Designing a minibinder against a Burkholderiaceae copper transporter

The target is a copper transporter from Burkholderiaceae, or possibly one domain of it.

Target sequence: MKRSISTSLLFALLALQAPATFAASTVQADACWIRTMPATVPSSGYFTLKNDGDKPATLTSIDTPAFGMAMIHETQTAGSTAKMVHVDAVDVPAHGTVTFKPKSYHVMLEEPRQPVAPGAKVPFRLHFADGSTVSVTCDAKAPSYAGQ

Starting minibinder: GDEEEFEEEMEEMAEFLKDVPPESLVEFLREFMKSVPPEEVEELIRKFPPEQREALMRVFREYLRER

Predicted complex (target, then binder):
């Protein structure tokens, strides 16, 4: 007579619940503003990028519902001459900061979909080479605004 | 110092606007003059090519006369 009372230790399968995390960018964008111009004149956009990650991040494009075209340019100054050049990508070093400001990088904004008045809030979407996207809300400023 | 920074800002603005049609430049200037000291407006105008500069200077003088 064999009665095996199998005390099955219920090994509770600890369900490995990995939280469903969507990959968030390690880059923050802030201090976004637009020098807004009359509709027939290009506007310009400026912001600061801070990379809190351990790897470089590469900004490749920008879009916004307010404008049909957004392109990155850099101002190169030599003596009393200024030249604006198209830039395909902006690298933000690991733990680094890149500031878009007058005399540096800027976003050239063309084909406004509707008038953008000073005081308006304009969303930007910043696209990075790794496929991540960062959103920032930009403050529209008058043509004479110099930034800080 | 500050004079070099101002000069660079005026050159950057003129370079940014270099391909803008003359009628749009006049429109821009009217908005710009509302919040910018006259001496800074005149400095910006001097950064434009001669043919554009003459049109902009005419608008600027009319604005000053009305004030």
């Amino acid at each position: 007579m064999k009665r095996s009372i199998s005390t099955s230790l219920l090994f509770a399968l600890l369900a490995l619940q990995a939280p469903a995390t969507f990959a968030a960018s390690t880059v923050q964008a802030d201090a976004c503003w637009i020098r807004t111009m009359p509709a027939t004149v290009p506007s310009s956009g400026y912001f600061t990028l801070k990379n809190d990650g351990d790897k470089p991040a590469t900004l490749t494009s920008i879009d916004t519902p307010a404008f049909g075209m957004a392109m990155i340019h850099e101002t190169q100054t030599a003596g009393s001459t200024a030249k604006m050049v198209h830039v395909d990508a902006v690298d933000v070093p690991a733990h680094g900061t890149v500031t878009f400001k007058p005399k540096s990088y800027h976003v050239m904004l063309e084909e406004p979909r509707q008038p953008v008045a000073p005081g308006a809030k304009v969303p930007f979407r910043l696209h990075f080479a790794d496929g991540s996207t960062v959103s920032v809300t930009c403050d529209a400023k008058a043509p004479s605004y110099a930034g800080q | 110092g500050d004079e070099e920074e101002f000069e660079e800002e005026m050159e950057e603005m003129a370079e940014f606007l270099k391909d803008v049609p003359p009628e749009s430049l006049v429109e821009f200037l009217r908005e710009f003059m509302k919040s910018v000291p006259p001496e800074e407006v005149e400095e910006l105008i001097r950064k434009f090519p001669p043919e554009q500069r003459e049109a902009l200077m005419r608008v600027f003088r009319e604005y000053l006369r009305e004030r």

All structures and binding effects described here are computed, not measured.

What does E12S/E31M do to the starting design, our first reference? Predicted binding is reduced. In the reference, the binder's Glu12, on helix 1, hydrogen-bonds to the target's Thr75 and Lys103 backbone and rests against Met84 and Pro102, while Glu31 on helix 2 only grazes the target. Serine may be too short to replace Glu12, but the variant cannot be placed reliably, so the start remains the reference.

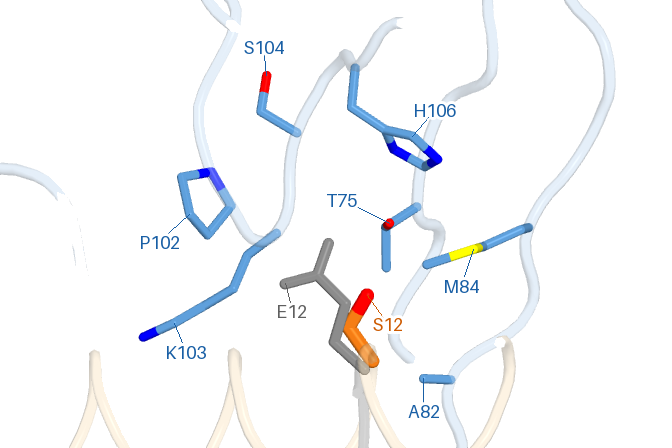
E12S overlaid on the earlier pose near Thr75, Met84 and Lys103, with the old side chain gray, the new one orange and target residues blue. Each close-up shows one of several predicted models, with close polar atoms joined by dashes; a bond that most other predictions lack is treated as absent in the text.

How does E12D/E40R compare? It gives a predicted gain and becomes the reference. The binder's Asp12 gives up the target's Met84 but keeps the hydrogen bonds to Thr75 and the Lys103 backbone, so a shorter acid seems sufficient. Position 40, on binder helix 3, stays clear of the target, and the contacts do not explain the gain.

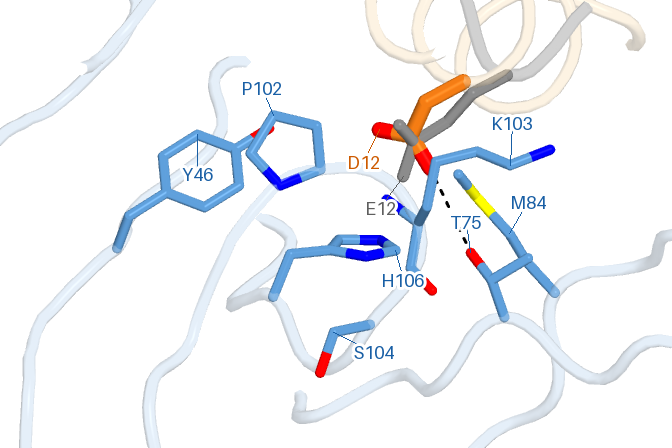
E12D with the target's Thr75, Pro102 and Lys103.

What follows from adding I at 15 and D at 35, E15I/S35D? Predicted binding is improved, and both mutations are carried forward. The binder's Glu15 meets only the target's Met84, whereas Ile15 lies across Ala82, Lys83 and Met84, a stretch of strand that plausibly suits a nonpolar side chain. Binder position 35 loses its hydrogen bond to the target's Ser144, making Ile15 the likelier contributor.

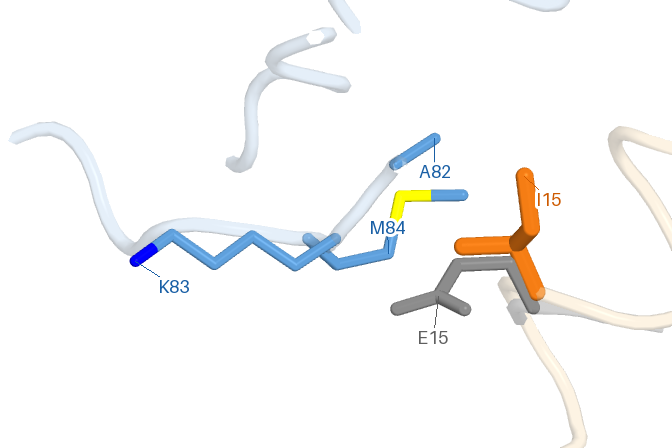
E15I beside the target's Ala82, Lys83 and Met84.

Does E9L/S24R make a difference? Predicted binding is essentially unchanged, so the reference stays. On binder helix 1, Leu9 trades a salt bridge with the target's Arg35 for contact with Ser144. On helix 2, Arg24 still hydrogen-bonds to the target's Thr40, now through backbone atoms. The binder's Leu17 gains the target's Met37 and Val41 while Asp12 loses its bond to Thr75, so the changes may cancel.

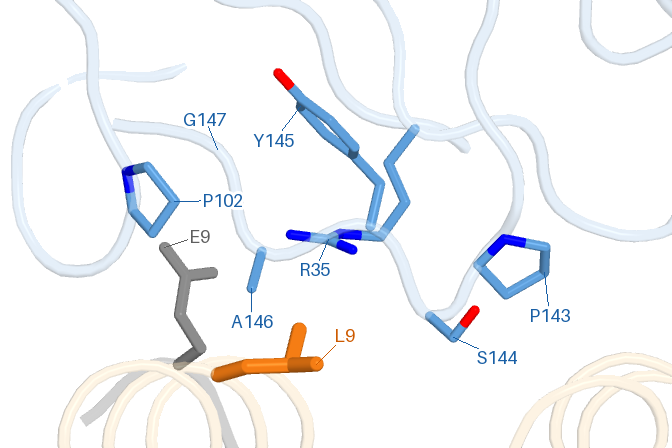
E9L near the target's Arg35, Pro102 and Ser144.

What happens with D2E/E5K/F16D/F32L? The result is a predicted loss, and the step is discarded. The binder's Phe16 covers the target's Pro42, Ser43, Ser44, Met84, His106 and Met108. Asp16 hydrogen-bonds to His73 and His106 but retains only Met84 of that packing. Losing the ring probably outweighs Lys5's new bond to the target's Gln148 backbone and Leu32's added contact with Pro143.

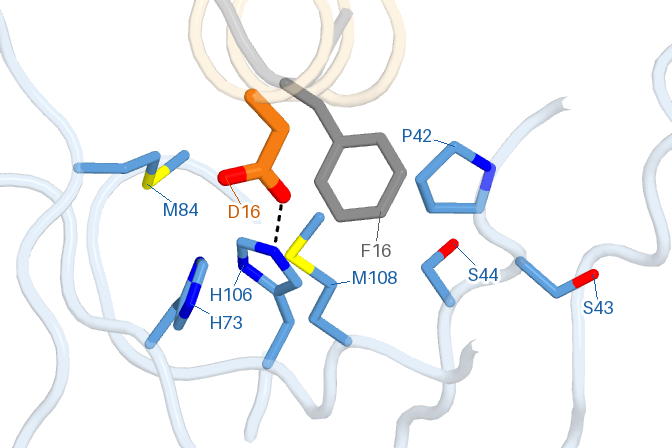
F16D among the target's Pro42, His73, Met84, His106 and Met108.

How does E9L/V26P fare? Predicted binding is improved, making this the reference. The binder's Leu9 again gives up the salt bridge with the target's Arg35, and sits against Ser144 and Ala146. The binder's Leu17 gains the target's Met37, and both Leu17 and Val20 meet Val41. Since E9L brought no predicted gain alongside S24R, Pro26 may matter, although it makes no lasting contact with the target.

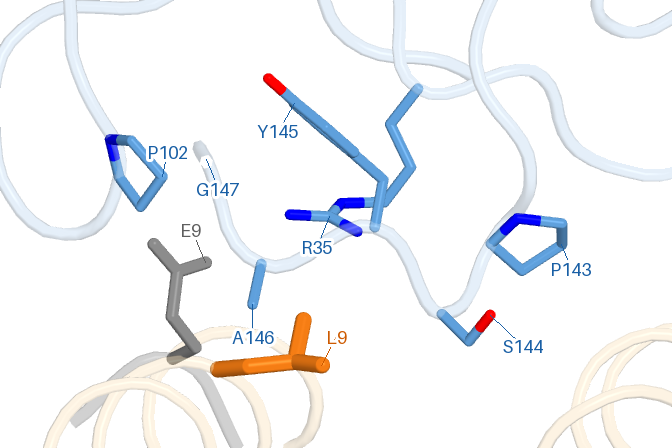
E9L with the target's Arg35, Ser144 and Ala146.

What is the effect of E5L/L9H/D12N/E27D? Predicted binding is sharply reduced, with no dependable model of the complex, and the reference stands. The step makes binder position 9 more polar, removes Asp12's charge beside the target's Lys103 and shortens Glu27, which lay against the target's Pro38. Any of these, or the peripheral Leu5, could be responsible.

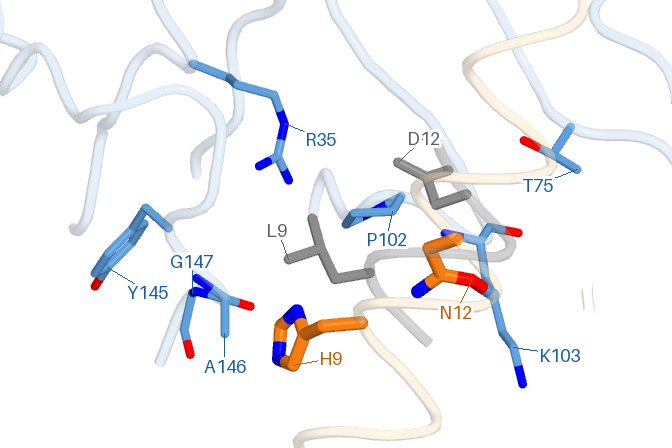
L9H and D12N near the target's Pro102, Lys103 and Ala146.

Where does E8I/I15V leave the design? Predicted binding is about the same, and neither mutation is kept. The binder's Ile8 replaces a salt bridge to the target's Lys103 with nonpolar contact. Val15 keeps the target's Ala82 and exchanges Thr75 for Lys83. The salt bridge thus seems dispensable, and a smaller branched residue at 15 acceptable.

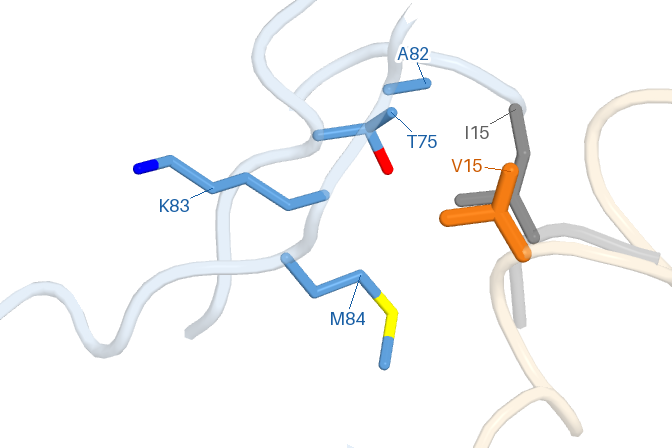
I15V beside the target's Thr75, Ala82 and Lys83.

What comes of L9W/M13I/S24R/R67Q? There is a predicted gain, and this becomes the reference. Where the binder's Leu9 met the target's Ser144 and Ala146, Trp9 reaches Trp33, Tyr46, Pro102 and Ala146, a ring-rich surface well suited to a broad indole. The binder's Asp12 now hydrogen-bonds to Tyr46 instead of Lys103. Ile13 stays against the target's Arg35, Arg24 keeps a backbone hydrogen bond to Thr40, and Gln67 is away from the interface. Trp9 is the most plausible cause, though it is not tested alone.

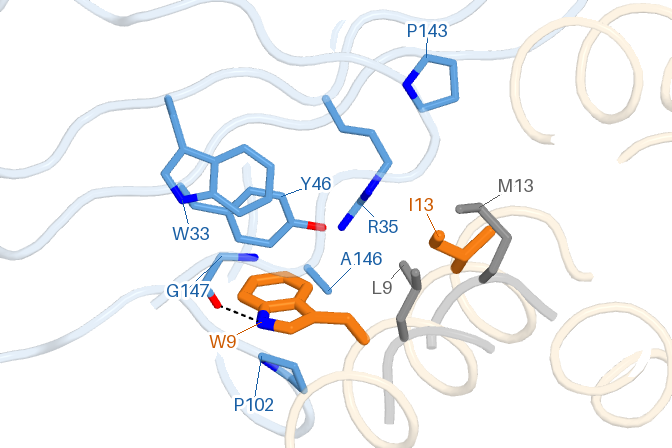
L9W and M13I with the target's Trp33, Arg35, Tyr46 and Pro102.

How does the design respond to E8Q/E11R? Predicted binding falls steeply, and the step is dropped. In the reference, the binder's Glu8 leans on the target's Pro102 and Glu11 brushes Lys103. The variant has no trustworthy placement, but removing acids and adding arginine near the target's Lys101 and Lys103 could be electrostatically unfavorable.

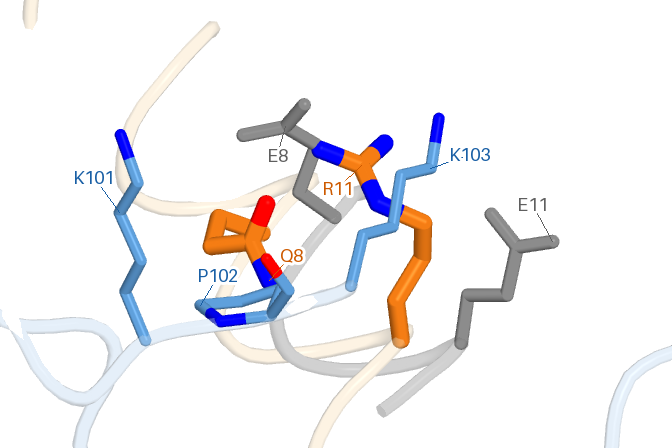
E8Q and E11R overlaid on the earlier pose by the target's Lys101, Pro102 and Lys103.

What about F16Y/K18I? This brings a large predicted loss, again without a reliable complex, so the reference holds. Tyrosine adds a hydroxyl that the site around the binder's Phe16 may not accommodate. Isoleucine, in the following loop, cannot reproduce Lys18's side-chain hydrogen bond to the target's Ala82 backbone. Either could matter.

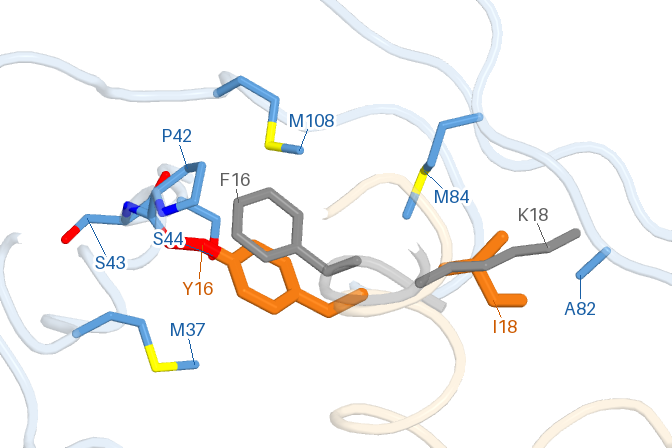
F16Y and K18I near the target's Pro42, Ala82, Met84 and Met108.

What does E5R/I15M/L17A/L25M do? Predicted binding is greatly reduced, and nothing is kept. The binder's Met15 adds contact with the target's Met84 and Arg5 stays peripheral, but Ala17 and Met25 both lose touch with Val41. The binder settles differently, and its Trp9 leaves the target's Trp33 and Tyr46. Leu17 may help hold the helix in position.

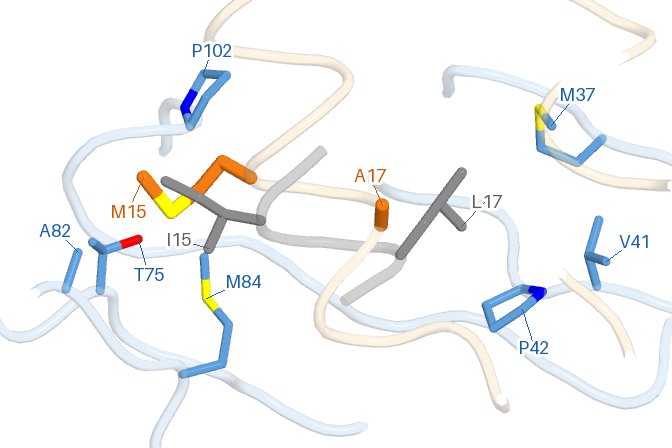
I15M and L17A with the target's Val41, Ala82 and Met84.

How does L17V/R24K turn out? It too gives a large predicted loss and is set aside. The binder's Val17 falls short of the target's Val41, and Lys24 loses the hydrogen bond to Thr40. The binder moves, and its Trp9 again leaves Trp33 and Tyr46. These substitutions look conservative, yet both appear to loosen the hold on the same target loop.

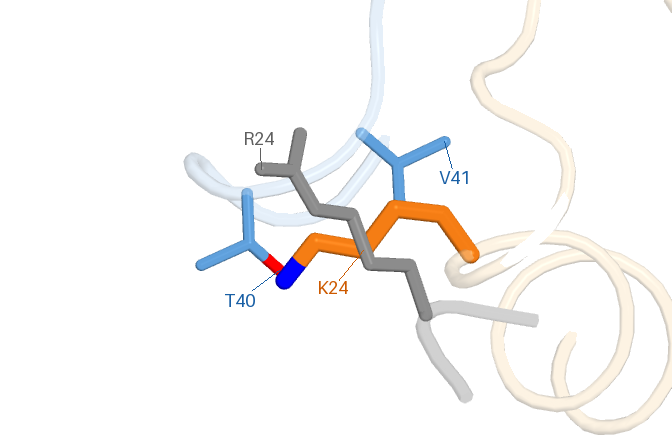
R24K beside the target's Thr40 and Val41.

What results from V20L/D35V? Predicted binding is reduced, leaving the reference in place. The binder's Val35 gains nonpolar contacts with the target's Met37, Pro38 and Pro143, where Asp35 hardly made any, but Leu20 loses Val41. In the altered orientation, the binder's Trp9 is off Trp33 and Tyr46, which the new contacts apparently do not repay.

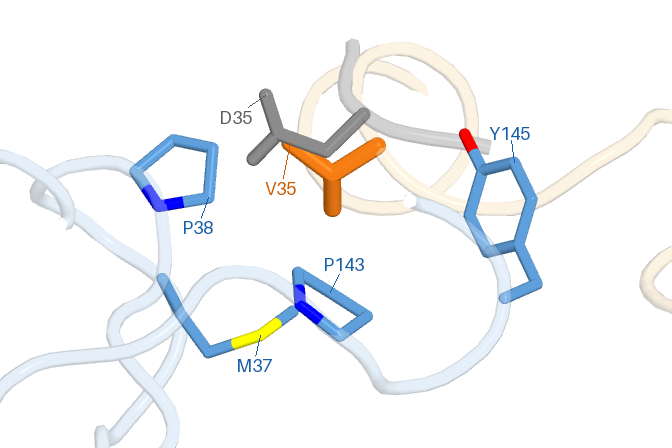
D35V near the target's Met37, Pro38 and Pro143, with the old binder overlaid on the new pose.

And K18F/F32M? Predicted binding drops substantially, and the step is rejected. The binder's Met32 meets the target's Pro143 and Ser144 just as Phe32 does, but Phe18 loses the hydrogen bond to Ala82, and Trp9 parts from Trp33 and Tyr46. Both replacements of Lys18 accompany large predicted losses, which suggests that its bond matters.

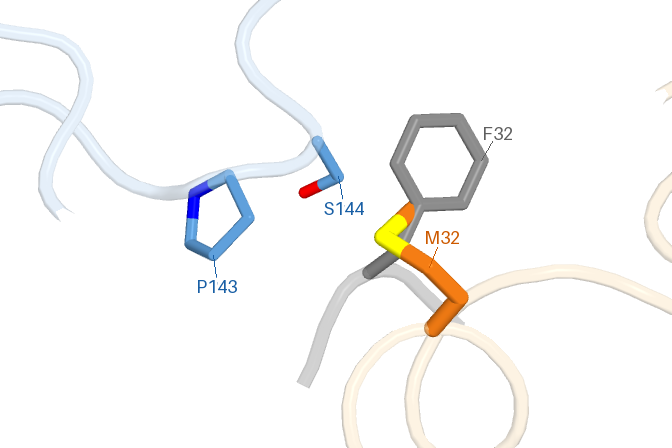
F32M against the target's Pro143 and Ser144.

What is the outcome of M10A/F16H? A large predicted loss keeps the reference as it is. The binder's Met10 only skims the target's Ser144, so Ala10 gives up little direct contact. His16 hydrogen-bonds to the target's Ser44 and touches Met37, but abandons Pro42, Met84, His106 and Met108, while Trp9 also slips from its site. A smaller, polar ring seems a poor substitute for phenylalanine.

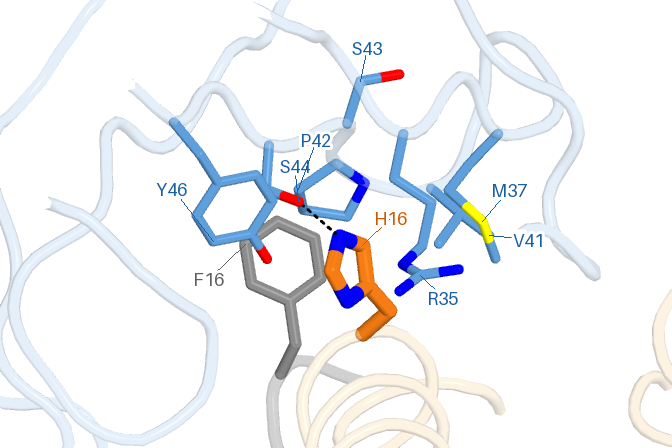
F16H among the target's Met37, Pro42 and Ser44.

How does W9L/I13M/I15E/R24N perform? Predicted binding is reduced, so the step is not adopted. The binder's Leu9 makes only glancing contacts and misses the target's Trp33 and Tyr46, and Asp12 loses its bond to Tyr46. Met13 keeps the target's Arg35, Glu15 bonds to the Met84 backbone, and Asn24 holds Thr40. Since those positions stay engaged, the result fits an important role for Trp9.

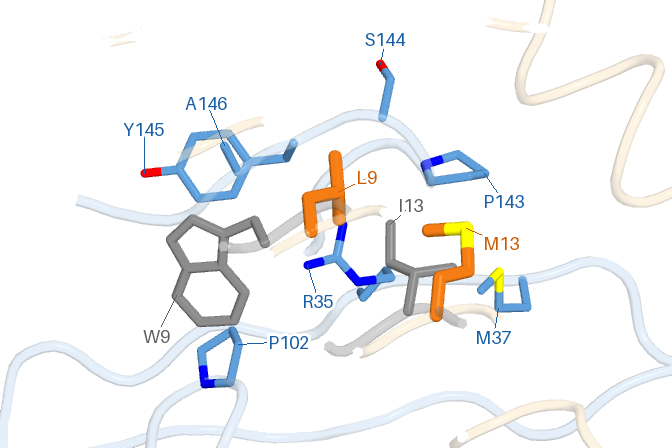
W9L and I13M near the target's Arg35, Pro102 and Ala146.

What does R24Q/V36I bring? Predicted binding is much reduced, and the reference is retained. The binder's Arg24 rests on the target's Thr40, while Val36, in the loop after helix 2, scarcely reaches Ser144. No credible complex emerges for the variant, and these modest contacts do not explain so large a change.

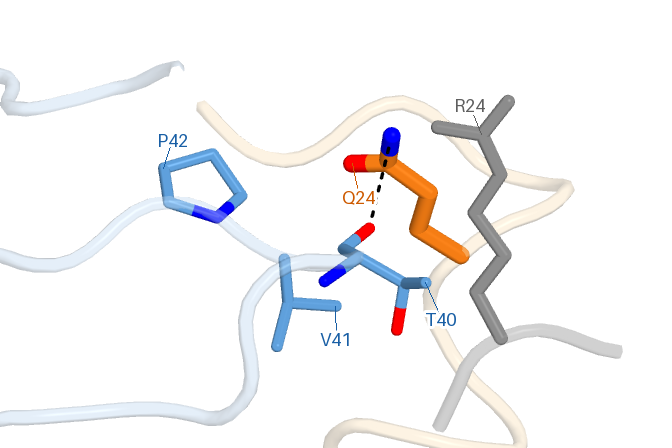
R24Q with the target's Thr40, Val41 and Pro42.

What happens with F16W/E27D? The predicted loss is large, and both mutations are discarded. The binder's Trp16 keeps Phe16's partners and adds a hydrogen bond to the target's Pro42 backbone, while Asp27 exchanges contact with Pro38 for a bond to Thr40. Yet the binder's Trp9 loses Trp33 and Tyr46. The bulkier ring may nudge helix 1 out of position, though Asp27 could also contribute.

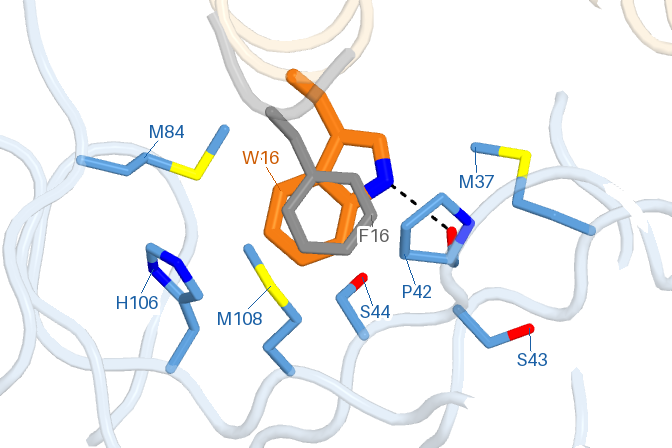
F16W among the target's Pro42, Ser44, Met84, His106 and Met108.

The best design overall is the reference established by L9W/M13I/S24R/R67Q. Relative to the start it carries E9W/E12D/M13I/E15I/S24R/V26P/S35D/E40R/R67Q. Its predicted binding is greatly improved, and its interface is modelled with confidence.

Final sequence: GDEEEFEEWMEDIAIFLKDVPPERLPEFLREFMKDVPPERVEELIRKFPPEQREALMRVFREYLREQ

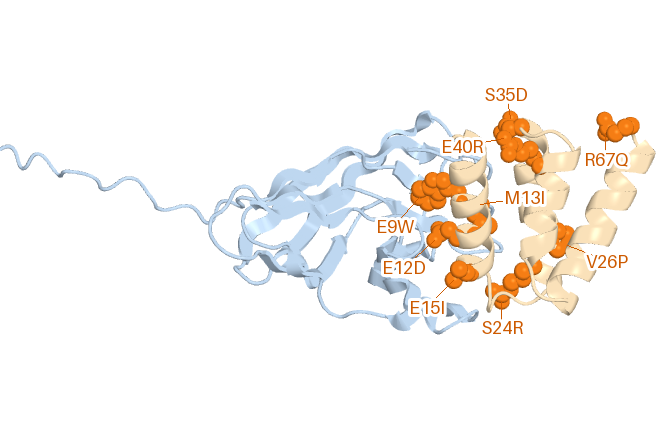
The final complex, with the target pale blue, the binder pale orange and side chains that differ from the start as orange spheres.

Because every step combines mutations, preferences at single positions remain inferences. The predictions favor two aromatic anchors on binder helix 1: Trp9 against the target's Trp33, Tyr46 and Pro102, and Phe16 against Pro42, Ser43, Ser44, Met84, His106 and Met108. Around these, they favor a short acid at binder position 12 to bond with Tyr46, a branched nonpolar residue at 15 beside Ala82, and Lys18 to reach the Ala82 backbone. The binder's Ile13 rests on the target's Arg35, and Leu17 and Val20 hold Val41. On binder helix 2, Arg24 meets the target's Thr40, Glu27 and Glu31 flank Pro38, and Phe28 and Phe32 cover Met37, Pro143 and Ser144.

The predictions disfavor replacing the binder's Phe16, even with another aromatic, shortening Leu17, making position 18 nonpolar, and stripping acids from the side facing the target's Lys103. Above all, they warn against new local contacts that come at the cost of Trp9's place on the target's Trp33 and Tyr46.